# Reading a nanobody interface, mutation by mutation

A tryptophan stands on a helical face of the target, a polymerase beta nucleotidyltransferase domain-containing protein from Thermococcaceae. Hydrophobic and charged residues surround it, and a short loop and strand lie nearby. The binder is a 119-residue nanobody. All structures and binding outcomes here are computed, and none has been checked by experiment.

Target sequence: MEIEEKIRKALEGHHEIIFAYLHGSFLVTEGFMDIDIAVYVDDSVRDYLEYELSLAVELERMIGKDVDVRVLNDAPPAFRYRAIKGKVILDRDPEVRLNFIERTVWEYLDYEPLERRMREEFLSSIKRV

Starting nanobody: QVQLVESGGGLVQPGGSLRLSCAASGFTLSDALLYWVRQAPGKGPEWLSHMGFKEDSIKYTDSVKGRFTISRDNAKNTLYLQMNSLKPDDTAVYYCVAFAVDPIITIYWGQGTQVTVSS

Backbone model:
Amino acid sequence: MEIEEKIRKALEGHHEIIFAYLHGSFLVTEGFMDIDIAVYVDDSVRDYLEYELSLAVELERMIGKDVDVRVLNDAPPAFRYRAIKGKVILDRDPEVRLNFIERTVWEYLDYEPLERRMREEFLSSIKRV
Amino acid sequence: QVQLVESGGGLVQPGGSLRLSCAASGFTLSDALLYWVRQAPGKGPEWLSHMGFKEDSIKYTDSVKGRFTISRDNAKNTLYLQMNSLKPDDTAVYYCVAFAVDPIITIYWGQGTQVTVSS
């Protein structure tokens, strides 16, 4: 409950955030973990780097752990794909989020060799059974 | 338990037609991003066709555009690929692939169905 819920509540207060994902080592790792948050924002955000740094500082103060924030709006396809494989923690507009997912998966498949994708999915085929 | 089961493959003469089916169980196809992929002997896999969450969100690779048609029957939870004007170069194992997107993205692959185009 604790860390994830604190993050969700903090992000809920940021009305410029349309949806957000929690991803990376926080989901699977014990001990010293980085918390990776990806956000999709509206047009009121002008400078993504400045926004990322400001929000990261705010969240670190609230939860006492290192937080990395990345804006999804202009991120490379590989990063966007990795982020959306994480956990949705805020979704104010499901249609925008689903359209973003569709575009991301499409663009990712154009960038990654499909052979490598098939090999990776074969290795993770436990879910297929 | 999730399954994707392809069927409809077989041997066909050049210029012929086949319809591939992909029956899904354990999830709803309309909640997923859907793909047909093929792998020819000695080649890497080739993405052929995509259907988004809405049935009219459809894309094709150039090599099959105009010849292949992707469609979905939500009542039967089944994805189709209608293949017309088949050529020897279309010989491959054909796979359906589903990206289920909530609560997290999960990718499901069918076992594949063989299509052989030969005179």

Numbering is sequential along each chain, not by an antibody scheme. Names such as W106 always denote target residues, while "position" always refers to the nanobody. Each variant is built on, and compared with, the current lead, initially the starting nanobody.

## Variant 1

What does I to E at position 107 do, where CDR3 rests against E121?

It is predicted to improve binding and becomes the current lead. The glutamate forms a salt bridge with R117, which probably outweighs having the like charge of E121 nearby. Framework position 95 also gains contact with M118.

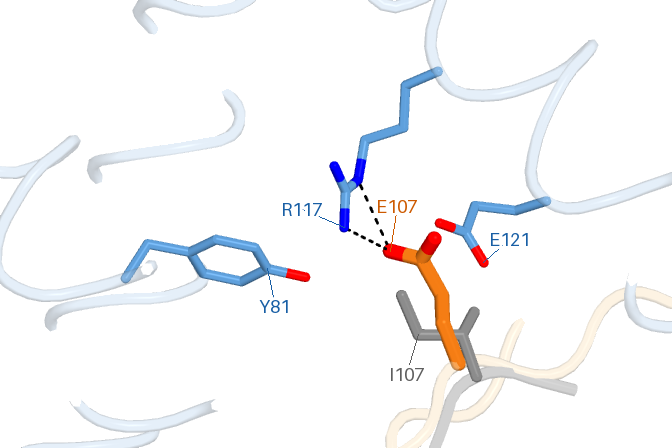
I to E at position 107 beside Y81, R117 and E121, with the old side chain gray, the new one orange and target residues blue. In every panel, a dashed line is a polar contact in that particular model; the text follows the consensus of the predictions, so the two can differ.

## Variant 2

How does the nanobody respond to L to P at position 33, P to D at 103, I to L at 105 and E to R at 107? In CDR1, position 33 touches I101, E102 and V105. In CDR3, 103 grazes V88, 105 meets I84 and K85, and 107 pairs with R117.

The calculation strongly disfavors the set and finds no reliable pose. Proline may distort CDR1 and arginine may repel R117, but neither effect is isolated.

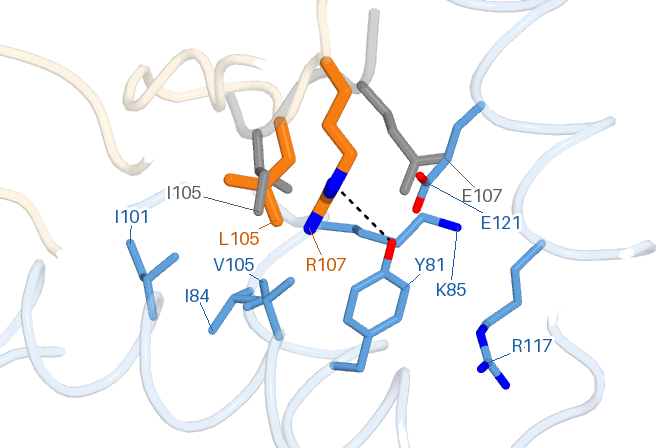
E to R at position 107 and I to L at 105, with I84, K85, R117 and E121.

## Variant 3

Two phenylalanines lie against L98 and V105, from CDR2 and CDR3 respectively. What follows from F to I at position 53 and F to Y at 99?

The modelled interaction gets weaker. Isoleucine still meets L98 and tyrosine adds L109, but position 59 loses W106. The pair may disturb how CDR2 sits.

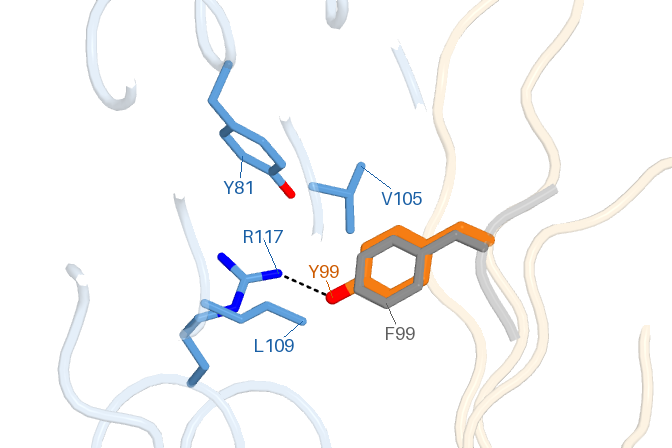
F to Y at position 99, near V105 and L109.

## Variant 4

What about D to W at position 102 and Y to Q at 108, both in CDR3? The aspartate forms a salt bridge with R97, and the tyrosine brushes R128.

These mutations are predicted to impair binding. Tryptophan only skims R97 and glutamine finds no steady partner, though position 99 gains Y81. The large ring seems to offer little in exchange for the charge pair.

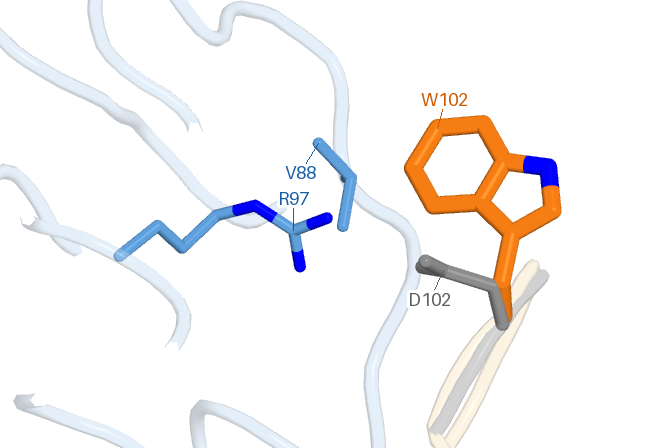
D to W at position 102, near V88 and R97.

## Variant 5

Suppose D to W at position 102 comes with Y to D at 108. How does this pair fare in place of the same R97 and R128 contacts?

It is predicted to be damaging. Tryptophan has no lasting contact, aspartate grazes E121, and positions 101 and 107 lose their packing on I101 and E121. The shared tryptophan is a suspect, but both variants also remove the tyrosine.

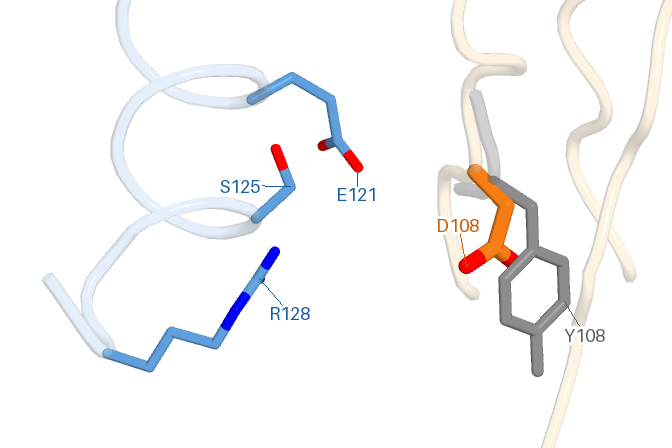
Y to D at position 108, with E121, S125 and R128.

## Variant 6

What happens with L to G at position 33, S to A at 57, E to P at 107 and Y to D at 108? The old residues respectively cover I101, E102 and V105, hydrogen-bond to E102 from CDR2, pair with R117, and brush R128.

Predicted binding weakens greatly, and no dependable pose emerges. Removing packing, a hydroxyl and a charge pair together plausibly leaves too little to hold.

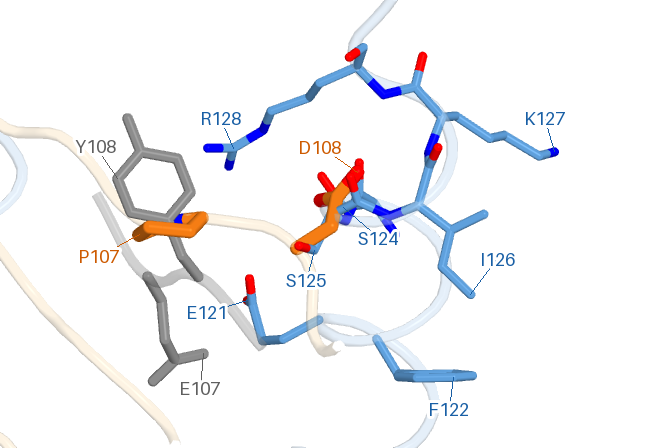
E to P at position 107 and Y to D at 108, overlaid on the current lead's pose near E121 and R128.

## Variant 7

In CDR3, position 103 lightly touches V88, and 104 lightly touches K85 and G86. What comes of P to E at 103 and I to T at 104?

The modelled interaction gets stronger, making this the current lead. Position 103 forms a backbone-to-backbone hydrogen bond with V88, probably helped by gaining the amide hydrogen that proline lacks. Threonine bonds to the backbone of K85 and G86. These gains apparently outweigh losing the R97 salt bridge and position 107's packing on E121.

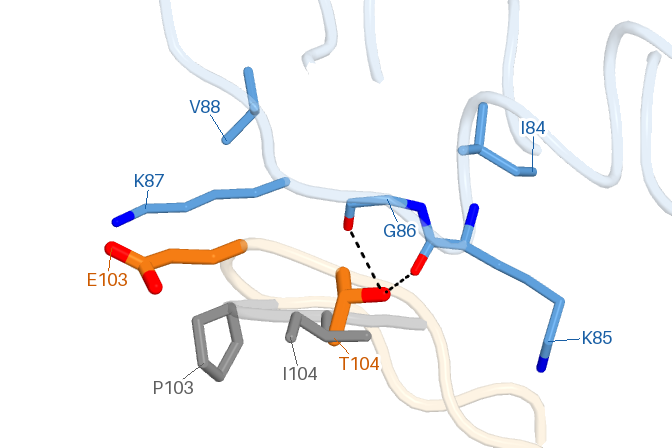
P to E at position 103 and I to T at 104, along K85, G86 and V88.

## Variant 8

What is the effect of Y to F at position 35, S to L at 57 and T to S at 104? The CDR1 tyrosine touches V105, W106 and L109, the serine bonds to E102, and the threonine bonds to K85 and G86.

The set is predicted to be tolerated, with about equal binding, so the current lead stays. The new serine keeps both backbone bonds, suggesting that the hydroxyl is what matters. Phenylalanine retains only L109, and positions 50 and 57 lose their bonds to E102, perhaps offset by leucine packing against W106.

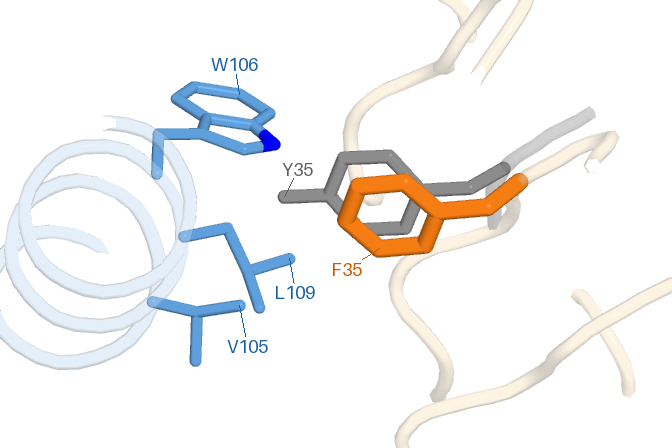
Y to F at position 35, facing V105, W106 and L109.

## Variant 9

How does CDR2 take H to S at position 50, S to H at 57 and I to K at 58? Positions 50 and 57 both hydrogen-bond to E102, 50 also touches W106, and 58 has no steady partner.

The calculation favors this variant, which becomes the current lead. Serine keeps W106, histidine bonds to E102, and lysine stays unengaged. Position 35 gains a hydrogen bond to W106, and 53 a backbone bond to E102. A smaller residue at 50 may let its neighbors settle closer.

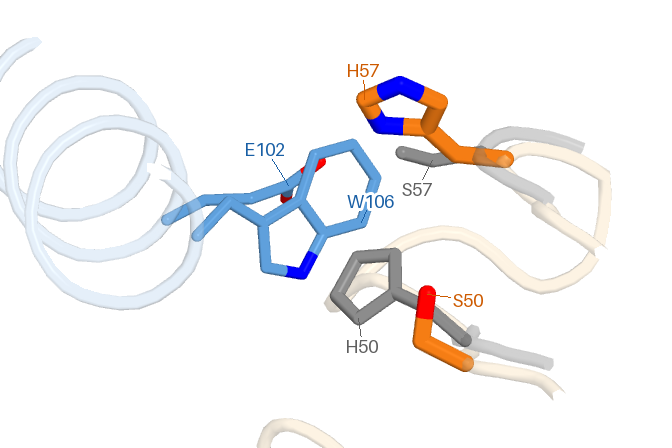
H to S at position 50 and S to H at 57, beside E102 and W106.

## Variant 10

Position 33 covers I101, E102 and V105, while 105 meets I84 and K85. What do L to I at 33 and I to M at 105 bring?

They are predicted to impair binding severely. Both keep their partners and methionine adds I101, but the new bonds from positions 35 and 53 vanish, as does framework position 47's contact with L109. The mutated residues' own contacts do not explain the drop.

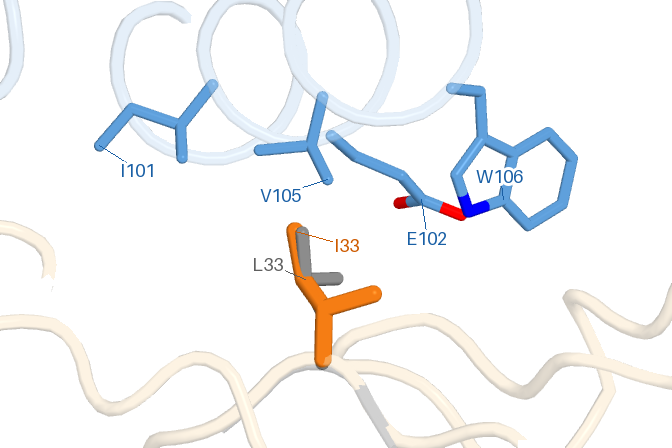
L to I at position 33, against I101, E102 and V105.

## Variant 11

What if I to M at position 105, beside I84 and K85, accompanies K to R at 54, where CDR2 forms a salt bridge with E95?

The modelled interaction gets much weaker. Arginine has no steady partner. Methionine again adds I101, while positions 103 and 104 lose their bonds to the target backbone, suggesting that CDR3 sits differently.

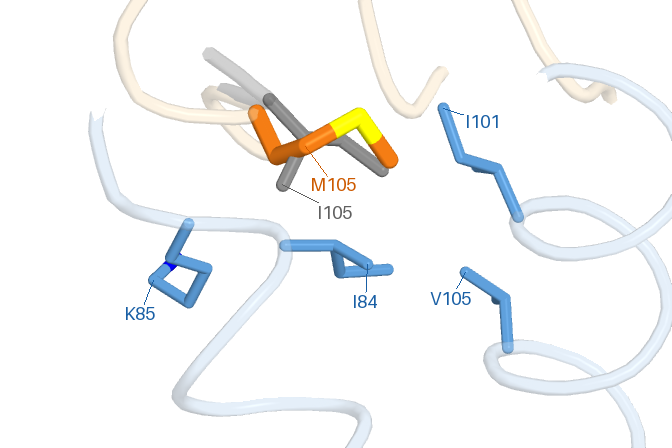
I to M at position 105, among I84, K85 and I101.

## Variant 12

Now take L to I at position 33, A to V at 100, D to S at 102 and I to M at 105. Positions 33 and 105 start with the packing described above, 100 has no steady partner, and 102 grazes V88 and R97. What results?

The combination is predicted to be advantageous and becomes the current lead. Methionine now lies against Y81, I84 and V105, the other mutated positions keep their contact patterns, and position 50 takes over the W106 hydrogen bond from 35. Only the mutations at 100 and 102 separate this from variant 10, so one or both may shape CDR3 to accommodate methionine.

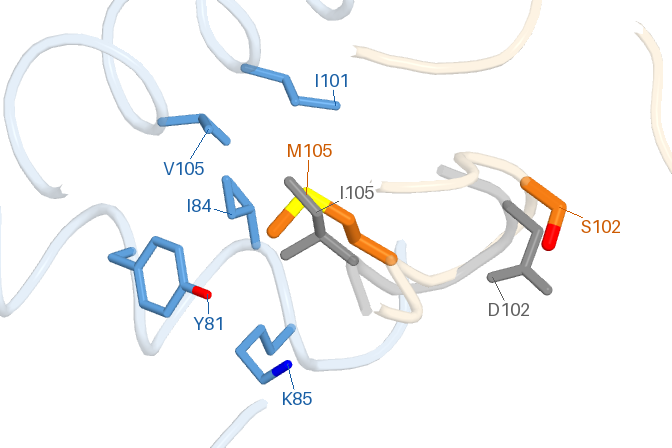
I to M at position 105 and D to S at 102, with Y81, I84 and V105.

## Variant 13

What follows G to T at position 52, E to W at 103 and T to E at 104? The CDR2 glycine skims E102 and W106, and the other two hold the backbone of V88 and of K85 and G86, respectively.

The calculation heavily disfavors them. Tryptophan keeps the V88 bond, but glutamate, with no hydroxyl to donate, merely touches K87. Threonine presses on E102 and may crowd CDR2, as positions 50 and 53 lose their hydrogen bonds.

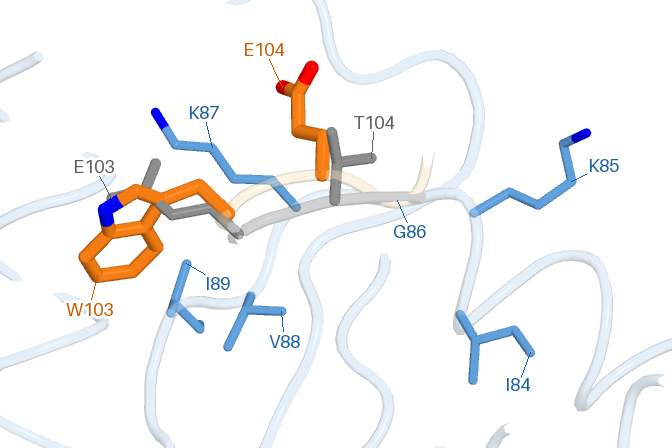
E to W at position 103 and T to E at 104, along K85, G86, K87 and V88.

## Variant 14

Consider S to G at position 50, E to S at 103, T to Y at 104 and E to D at 107. The first bonds to W106, the next two hold the target backbone, and the last now only brushes Y81. How does the exchange turn out?

It is predicted to be very damaging. Aspartate forms salt bridges with K85 and R117, but the other three positions lose their hydrogen bonds, and 59 loses its salt bridge with D110. Tyrosine rests on K87, probably too long to place its hydroxyl as threonine does.

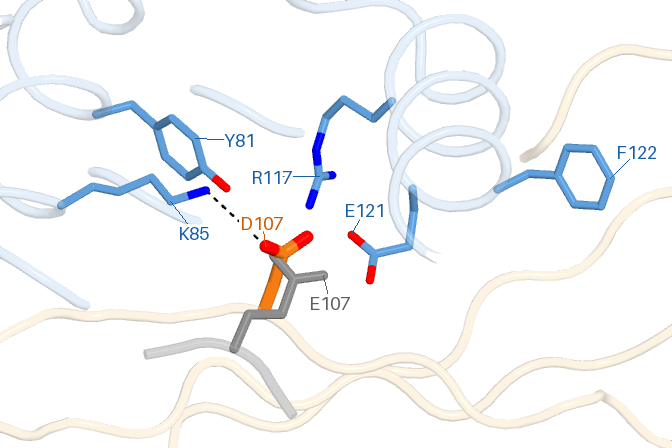
E to D at position 107, near K85, R117 and E121.

## Variant 15

What do S to E at position 50, F to M at 99 and E to F at 107 do? Serine bonds to W106, phenylalanine covers V105 and L109, and glutamate brushes Y81.

Predicted binding falls sharply and the pose shifts. Glutamate sits near E102, where repulsion is likely. Methionine trades L109 for I101, phenylalanine only skims Y81 and F122, and position 35 loses W106 and L109.

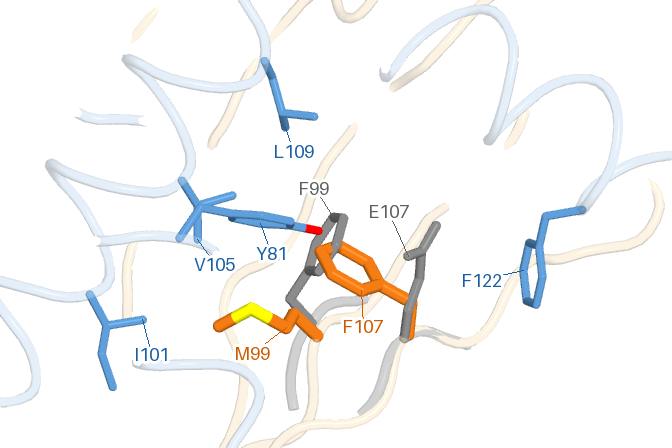
F to M at position 99 and E to F at 107, with Y81, V105, L109 and F122.

## What the target asks of a binder

Variant 12 is best overall, carrying forward the mutations of variants 1, 7 and 9. It has a confidently modelled interface and is predicted to bind far better than the start.

Final nanobody: QVQLVESGGGLVQPGGSLRLSCAASGFTLSDAILYWVRQAPGKGPEWLSSMGFKEDHKKYTDSVKGRFTISRDNAKNTLYLQMNSLKPDDTAVYYCVAFVVSETMTEYWGQGTQVTVSS

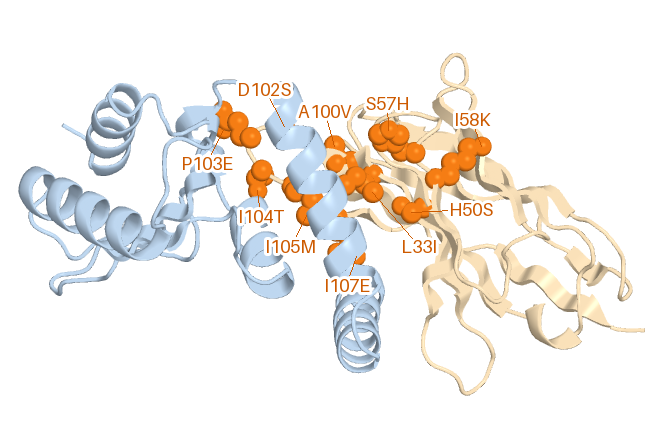
The final complex, with the target pale blue, the nanobody pale orange and mutated side chains as orange spheres.

The predictions favor hydrophobic coverage of L98, I101, V105, W106 and L109, supplied by aliphatic residues at positions 33 and 101 and aromatics at 35, 47, 53 and 99. Around it they favor a small hydroxyl at 50 for W106, a hydrogen-bond donor at 57 for E102, and lysine at 59 for D110.

In CDR3, they favor a non-proline residue at 103 for the V88 backbone and threonine or serine at 104 for K85 and G86. Methionine at 105 is favored only alongside valine at 100 and serine at 102. Glutamate at 107 helps early, though its salt bridge does not persist.

Disfavored variants, always with several mutations at once, suggest avoiding proline or glycine at 33, an acid at 50, tryptophan at 102 and long side chains at 104. In these predictions, added contacts count for little when the hydrogen bonds around them are lost.